# A nanobody against a thioredoxin-like protein, mutation by mutation

Let's begin with the surface that our nanobody covers. It belongs to a thioredoxin-like protein from Alphaproteobacteria, and it is assembled from helices, a short stretch of strand and the neighbouring loops. Aromatic and aliphatic side chains make up much of it, with arginines among them.

Here is the target: MNRIITLLALTMAFALPAAGSRAAELVMFERPGCVWCARFDAEIAPIYAKTEESRVAPLRRVDLNGPLPADLAGIDPGVFTPTFVVVKDGREIGRIRGYPGDAFFFGLLDRILSSTGSEPARL

And here is the starting binder: EVQLVESGGGLVQPGRSLTLSCAASGFDIRFFTLGWYRQAPGKQRELVAAIQDDVIYYADSVKGRFTISRDNAKNSIYLQMNSLRPEDTALYYCAAVSLDPQEVYWGQGTQVTVSS

In silico complex, binder last:
């Protein structure tokens, strides 16, 4: 009886480290020469790190000419560049297809961030 | 030719409701980012509500009072405005942004005036 209890405790302890919650990310799927990626780079990228949105979902760029990172294997980059996907714990929370200009971008992003438990309670 | 035509504006008393309509032609609204902007006298144009796919945004000033919707069969977008306030007085514009290549289409605007 004691040996069975010890084995169960060891398996439960092994599972605990995998339960850590990661911060969300704003994944930008892009390609070189993408006009609307360049417009995002001119309008949003210089200021994004100063925004509340970036504190919840830091910007992560993924160049579609390179290999898809393994931790994004379950995320479909889509057919439009840029495509923005909010990812938390390997799951897609929501996306913005294309870059629709600064007001639409932040409006839609804020809604995506508010629709989950990924909104920063720590703010 | 691409057109957005707003309608449904008018003069209303505070606390009343209006529904704005935006009829689109020359493109399929399903493949666009759609929204309503407003511009009050002496102020910059501001985004009031936006929709792309299932994601819907509202400005804090209208959240809970305004509802954006679309009817894909009529190729039309709507803004239901409830509990109107004098500060909602503005020229309201429908906007559509294509995904790739990005082009922005604007309507001519419809006036909403909230006054006793």
């Amino acid at each position: 009886m004691n040996r069975i209890i010890t084995l169960l405790a060891l398996t439960m302890a092994f599972a605990l480290p995998a339960a850590g919650s990661r911060a969300a990310e704003l994944v930008m799927f892009e390609r070189p020469g993408c006009v609307w990626c360049a417009r995002f780079d001119a309008e949003i990228a210089p200021i994004y790190a100063k925004t509340e949105e970036s504190r919840v979902a830091p910007l992560r760029r993924v160049d579609l000419n390179g290999p898809l990172p393994a931790d994004l294997a379950g995320i479909d980059p889509g057919v439009f560049t840029p495509t923005f996907v909010v990812v938390k714990d390997g799951r897609e929370i929501g996306r913005i297809r294309g870059y629709p200009g600064d007001a639409f971008f932040f409006g839609l992003l804020d809604r995506i961030l508010s629709s989950t438990g990924s909104e920063p309670a720590r703010l | 030719e691409v057109q957005l035509v707003e309608s449904g504006g008018g003069l209303v008393q505070p606390g009343r409701s209006l529904t704005l309509s935006c009829a689109a032609s020359g493109f399929d609204i399903r493949f666009f980012t759609l929204g309503w902007y407003r511009q009050a006298p002496g102020k910059q144009r501001e985004l009031v509500a936006a929709i792309q796919d299932d994601v819907i945004y509202y400005a804090d000033s209208v959240k809970g009072r305004f509802t954006i919707s679309r009817d894909n069969a009529k190729n039309s977008i709507y803004l239901q405005m409830n509990s109107l306030r004098p500060e909602d007085t503005a020229l309201y514009y429908c906007a559509a942004v294509s995904l790739d290549p990005q082009e922005v289409y604007w309507g001519q605007g419809t006036q909403v005036t909230v006054s006793s």

Every structure and every effect on binding that we discuss comes from computational prediction, and none is measured. Residues are numbered sequentially along each chain, without an antibody numbering scheme.

At the start, the target's Phe104 is surrounded by the binder's Thr33, Tyr37, Leu47, Ala50 and Val97. Of the binder's three recognition loops, CDR1 meets the target's Pro100 and Phe104, CDR2 spans the strand at Arg97 and the helix at Leu108, and CDR3 reaches Phe80 and Trp36. Each trial mutates the current lead, meaning the best design so far.

## 1. Binder positions 34 and 99

We try isoleucine in place of Leu34 and phenylalanine in place of Leu99. Leu34 only grazes the target's Phe104, while Leu99 rests against its Phe80 and Arg97.

This variant is one to drop: it is predicted to bind worse. It has no reliable placement on the target, so we cannot read new contacts or blame either mutation alone.

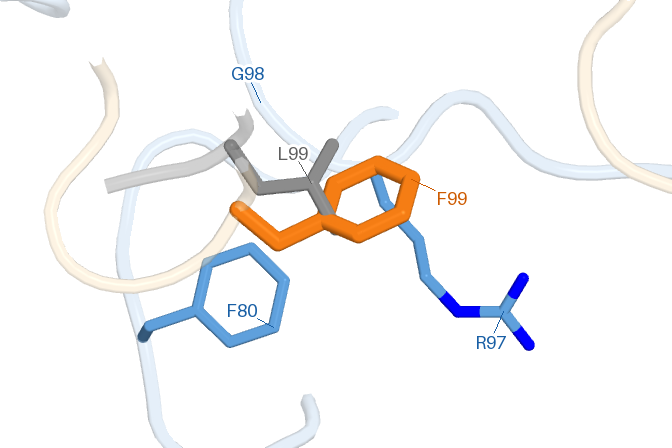
Phenylalanine in place of Leu99 near the target's Phe80 and Arg97, with the old side chain gray, the new one orange and target residues blue. These views use one predicted model apiece and draw its polar contacts as dashes; the text counts only contacts that most of the models share.

## 2. Binder position 52

Now consider tryptophan in place of Gln52. This CDR2 glutamine lies against the target's Ile96, Arg97 and Leu108, and hydrogen bonds to the backbone of Arg97.

The verdict is reduced predicted binding. The modelled complex is uncertain, but a bulky indole plausibly cannot reproduce the fit and hydrogen bond of a slender amide.

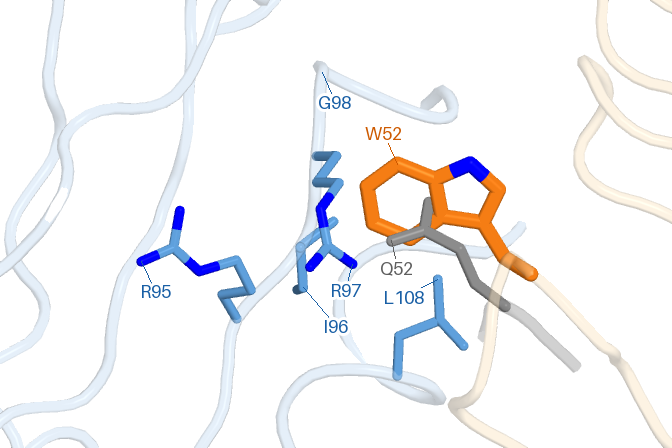
Tryptophan in place of Gln52, beside the target's Ile96, Arg97 and Leu108.

## 3. Binder position 35

Here we have asparagine in place of Gly35, a CDR1 residue in faint contact with the target's Phe104.

Binding after this mutation is predicted to fall, and no dependable arrangement emerges. Glycine has no side chain, so it may be leaving room that the target's ring needs.

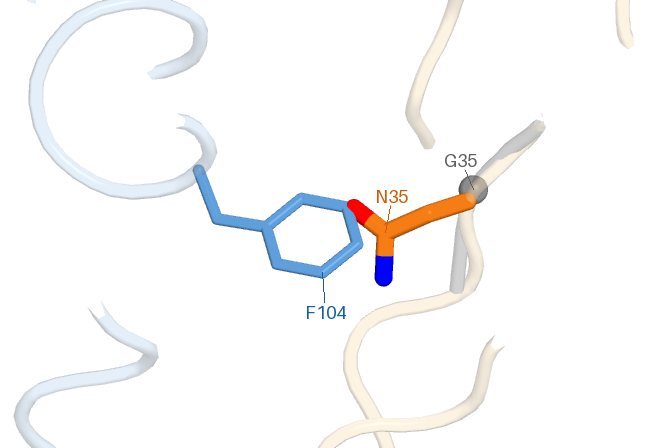
Asparagine in place of Gly35, overlaid on the earlier design's pose near the target's Phe104.

## 4. Binder position 33

Next comes leucine in place of Thr33, which sits against the target's Pro100 and Phe104.

The variant is predicted to engage the target less strongly than the current lead does. Its contacts are unresolved. Leucine suits nonpolar neighbours chemically, so its extra length may be the difficulty.

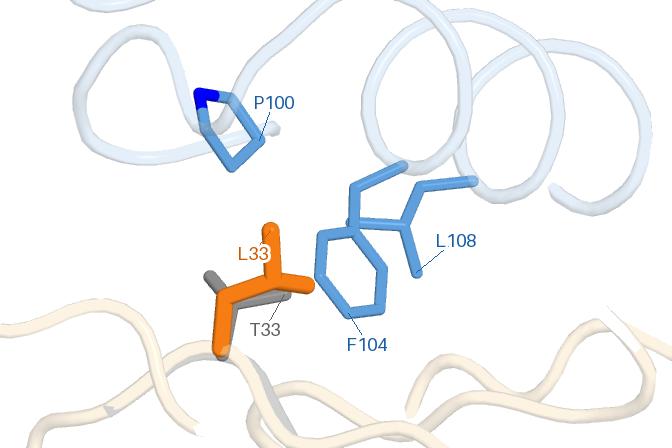
Leucine in place of Thr33, overlaid on the earlier pose with the target's Pro100, Phe104 and Leu108.

## 5. Binder positions 30 and 35

We pair lysine in place of Arg30 with serine in place of Gly35. The original residues just brush the target's Arg97 and Phe104, respectively.

Introduced into the current lead, the pair produces a loss in predicted binding, with no trustworthy complex to inspect. Crowding at position 35 would fit both this result and the asparagine one, though lysine may contribute.

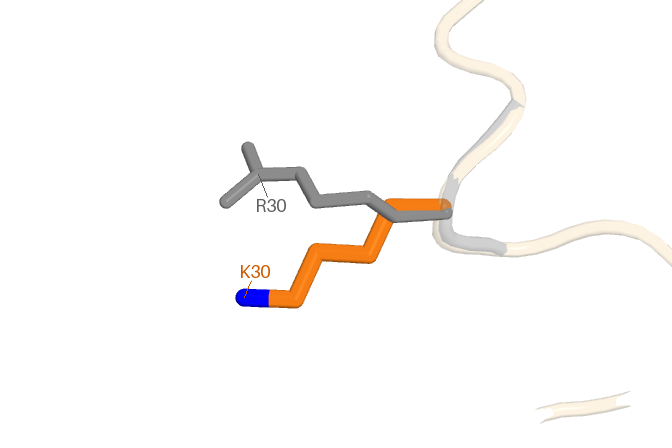
Lysine in place of Arg30, overlaid on the earlier pose, with no target residue near enough to draw.

## 6. Binder position 57

Take asparagine in place of Tyr57. This CDR2 tyrosine lies over Gly107 in a target helix.

We drop this variant, since it is expected to bind worse. Its position is unclear, but a helical glycine leaves a shallow surface that a broad ring can cover, and asparagine is probably too small for that.

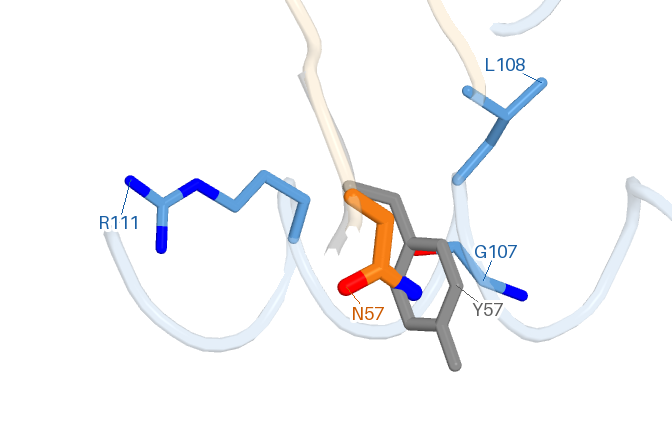
Asparagine in place of Tyr57, near the target's Gly107, Leu108 and Arg111.

## 7. Binder positions 52 and 95

Tryptophan in place of Gln52 now comes with valine in place of Ala95. Gln52 hydrogen bonds to the target's strand, while Ala95 scarcely reaches the target's Phe104.

The computed verdict is reduced binding, without a settled complex. Whatever valine does alone, it does not rescue the tryptophan variant.

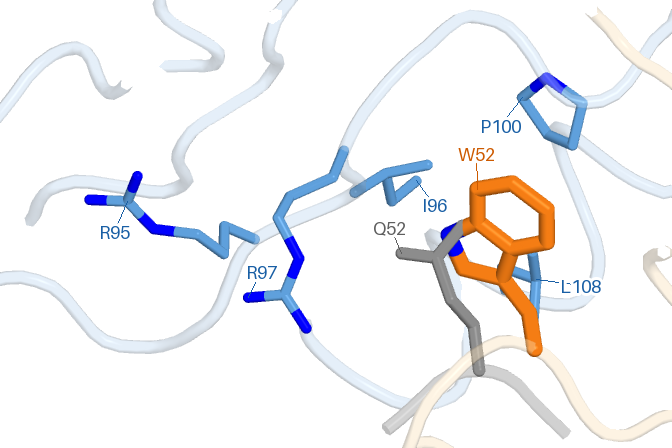
Tryptophan in place of Gln52, with the target's Ile96, Arg97, Pro100 and Leu108.

## 8. Binder positions 52 and 102

We try methionine in place of Gln52 and phenylalanine in place of Gln102. The first glutamine bonds to the backbone of the target's Arg97, and the second leans on its Trp36.

Predicted binding after these mutations is weaker, and the new contacts are uncertain. Methionine is close to glutamine in size but lacks its amide, so a lost hydrogen bond is one possible cause. Phenylalanine's effect cannot be separated out.

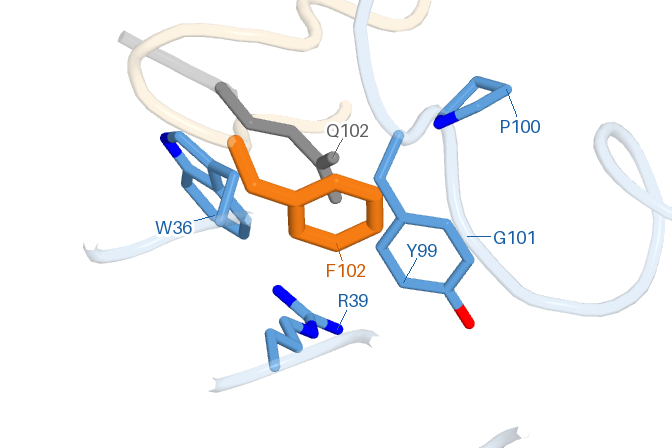
Phenylalanine in place of Gln102, overlaid on the earlier pose near the target's Trp36, Arg39 and Tyr99.

## 9. Binder positions 97 and 102

In CDR3, we put leucine in place of both Val97 and Gln102. Val97 contacts the target's Pro100 and Phe104, and Gln102 its Trp36.

This variant is modelled as engaging the target less strongly than the current lead. With no reliable geometry, we can only suggest that the space around position 97 suits a compact side chain. Either mutation could be responsible.

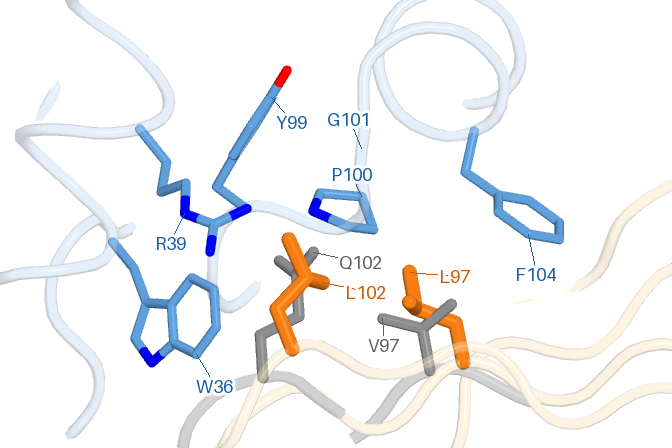
Leucines in place of Val97 and Gln102, near the target's Trp36, Pro100 and Phe104.

## 10. Binder positions 57 and 97

Now we have alanine in place of Tyr57 and lysine in place of Val97. The tyrosine covers the target's Gly107, and the valine meets its Pro100 and Phe104.

Together they produce a predicted loss in binding, so the starting design remains the current lead. The variant cannot be placed with confidence. Removing a ring and bringing a charge into a nonpolar patch could each be costly.

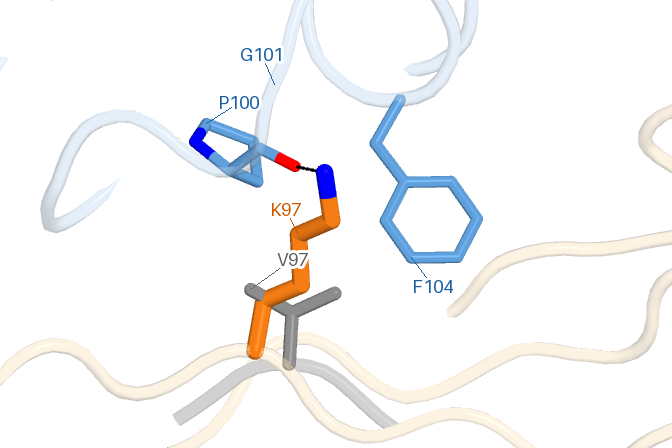
Lysine in place of Val97, beside the target's Pro100, Gly101 and Phe104.

## 11. Binder positions 57 and 99

Consider tryptophan in place of Tyr57 and methionine in place of Leu99. Tyr57 lies on the target's Gly107, and Leu99 against its Phe80 and Arg97.

This variant is a keeper: it is predicted to bind far better, and both mutations carry forward. Trp57 covers the target's Gly107 and also reaches Arg111, while Met99 keeps leucine's partners. The binder's Pro101 gains contact with the target's Trp36.

The larger ring may cover the helix more fully, and flexible methionine may settle more easily against its neighbours. We cannot divide the credit between them.

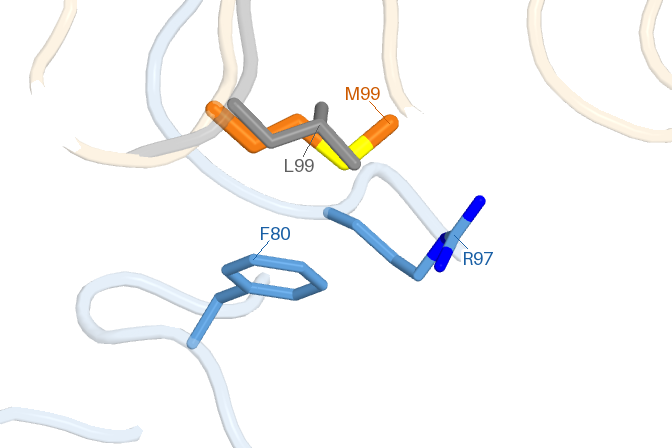
Methionine in place of Leu99, with the target's Phe80 and Arg97.

## 12. Binder positions 55 and 100

We combine isoleucine in place of Val55 with alanine in place of Asp100. Val55 touches the target's Leu108, Arg111 and Ile112. In the current lead, Asp100 only skims the target's Trp36 and Phe80.

The verdict is greatly improved predicted binding, and both mutations join the current lead. Ile55 keeps the same helical partners, while Ala100 sits against the target's Phe80. Isoleucine's extra carbon may fill space along the helix, and alanine may suit an aromatic neighbour better than a carboxylate does. Neither is tested alone.

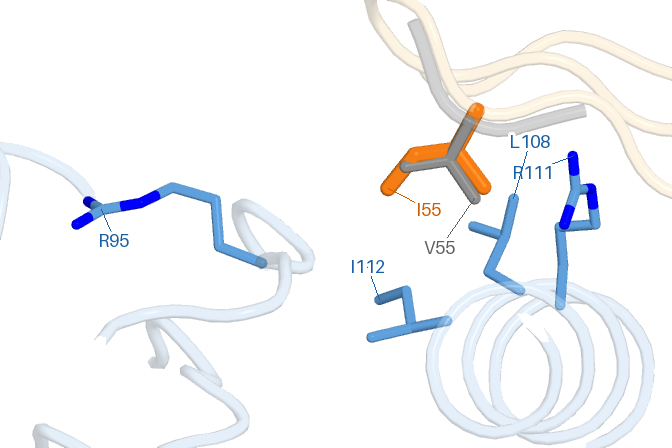
Isoleucine in place of Val55, near the target's Leu108, Arg111 and Ile112.

## 13. Binder positions 52 and 99

Here are methionine in place of Gln52 and phenylalanine in place of Met99. Both existing residues touch the target's Arg97, with Gln52 bonding to its backbone and Met99 also meeting the target's Phe80.

Binding after this pair is predicted to fall sharply, so neither is kept. No clear arrangement emerges. Both mutations have appeared in other losing pairs, which is consistent with a need for the amide at 52 and a ring-free chain at 99, but proves neither.

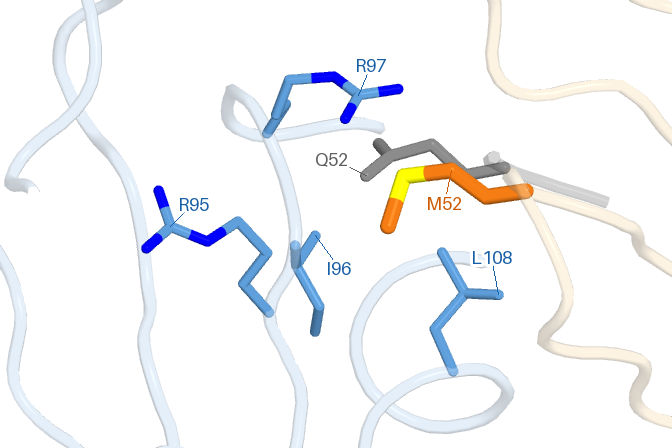
Methionine in place of Gln52, beside the target's Ile96, Arg97 and Leu108.

## 14. Binder position 99

Now we try histidine in place of Met99, which nestles against the target's Phe80 and Arg97.

The variant is predicted to engage the target far less strongly than the current lead, so methionine stays. Although the new contacts are unknown, this time the loss belongs to one position. A rigid, polar ring probably fits here less well than a pliable, nonpolar chain.

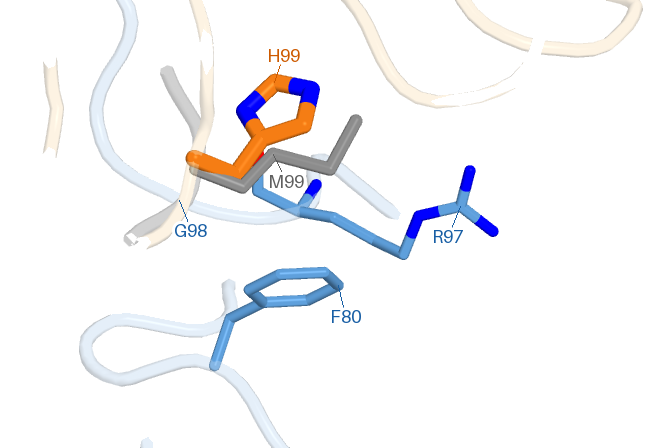
Histidine in place of Met99, near the target's Phe80, Arg97 and Gly98.

## 15. Binder position 104

Take leucine in place of the binder's Val104, a CDR3 residue that lightly touches the target's Trp36.

Introduced into the current lead, it produces a loss in computed binding, and we keep valine. Leu104 makes no consistent contact with the target. So little contact is lost that the interface does not really explain the result.

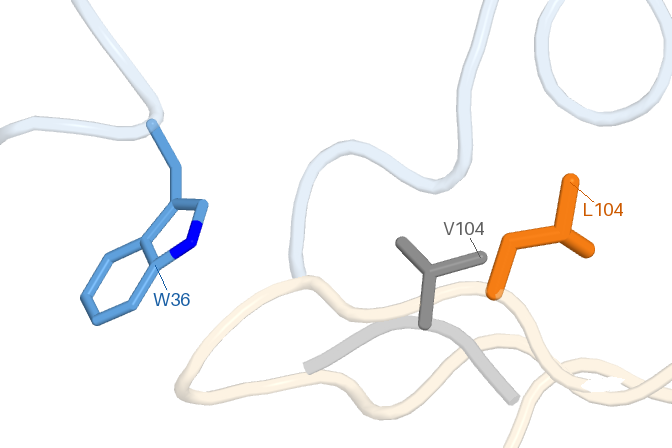
Leucine in place of the binder's Val104, with the target's Trp36.

## 16. Binder position 101

We try valine in place of Pro101. In the current lead, this CDR3 proline no longer holds a stable contact with the target.

The variant is a keeper, predicted to bind better. Val101 makes a backbone hydrogen bond to the target's Trp36. Proline restricts the backbone and lacks an amide hydrogen, so replacing it may let the loop adopt a shape suited to that bond.

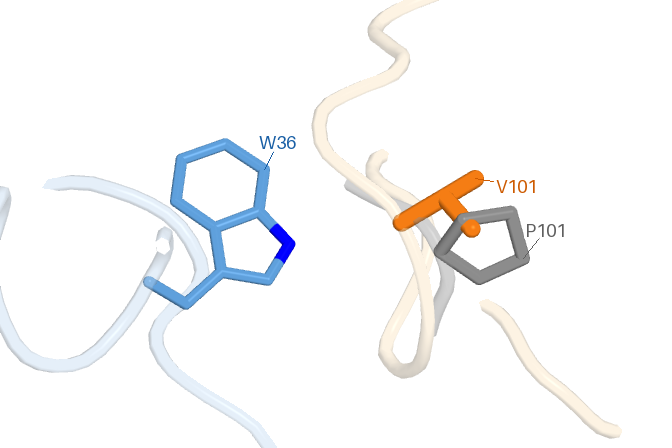
Valine in place of Pro101, with the target's Trp36.

## What this target wants from a binder

The best design overall is this one: EVQLVESGGGLVQPGRSLTLSCAASGFDIRFFTLGWYRQAPGKQRELVAAIQDDIIWYADSVKGRFTISRDNAKNSIYLQMNSLRPEDTALYYCAAVSMAVQEVYWGQGTQVTVSS

It carries Ile55, Trp57, Met99, Ala100 and Val101. It is predicted to bind far better than the start, with a confidently modelled interface.

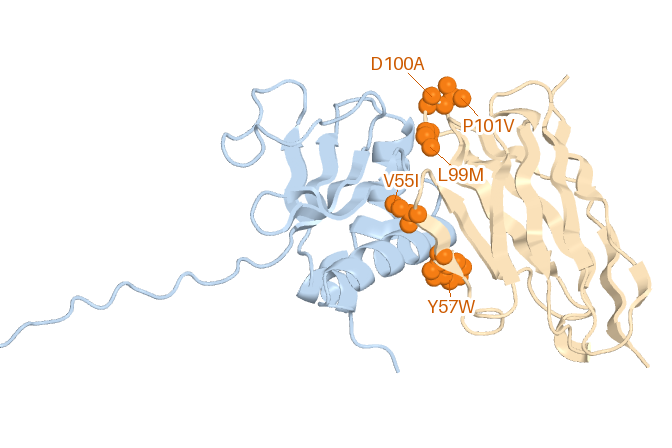
The whole final complex, with the target pale blue, the binder pale orange and the side chains that differ from the start as orange spheres.

Around the target's Phe104, the predictions favor a close-fitting, largely nonpolar cradle, supplied by the binder's Thr33, Tyr37, Leu47, Ala50 and Val97, with glycine kept at 35.

Along the target's strand, they favor polar partners for Arg97. The binder's Gln52 hydrogen bonds to its backbone, Asp53 forms a salt bridge with it, and Arg30 adds a backbone hydrogen bond.

Against the helix, the favored combination is an aliphatic Ile55 on the target's Leu108, Arg111 and Ile112, and a broad aromatic Trp57 over its Gly107. The tryptophan's contact with Arg111 does not persist in the final model.

In CDR3, the predictions favor nonpolar Met99 and Ala100 against the target's Phe80. The binder's Ser98 and Val101 make backbone hydrogen bonds to the target's Trp36, while Gln102 rests on that residue and the adjacent Val35.

As for what to avoid in the binder, single mutations argue against leucine at 33 or 104, asparagine at 35 or 57, tryptophan at 52 and histidine at 99. Methionine at 52, longer or charged side chains at 97, phenylalanine at 99 and nonpolar replacements at 102 also look unfavorable in the predictions, though that evidence comes only from paired mutations.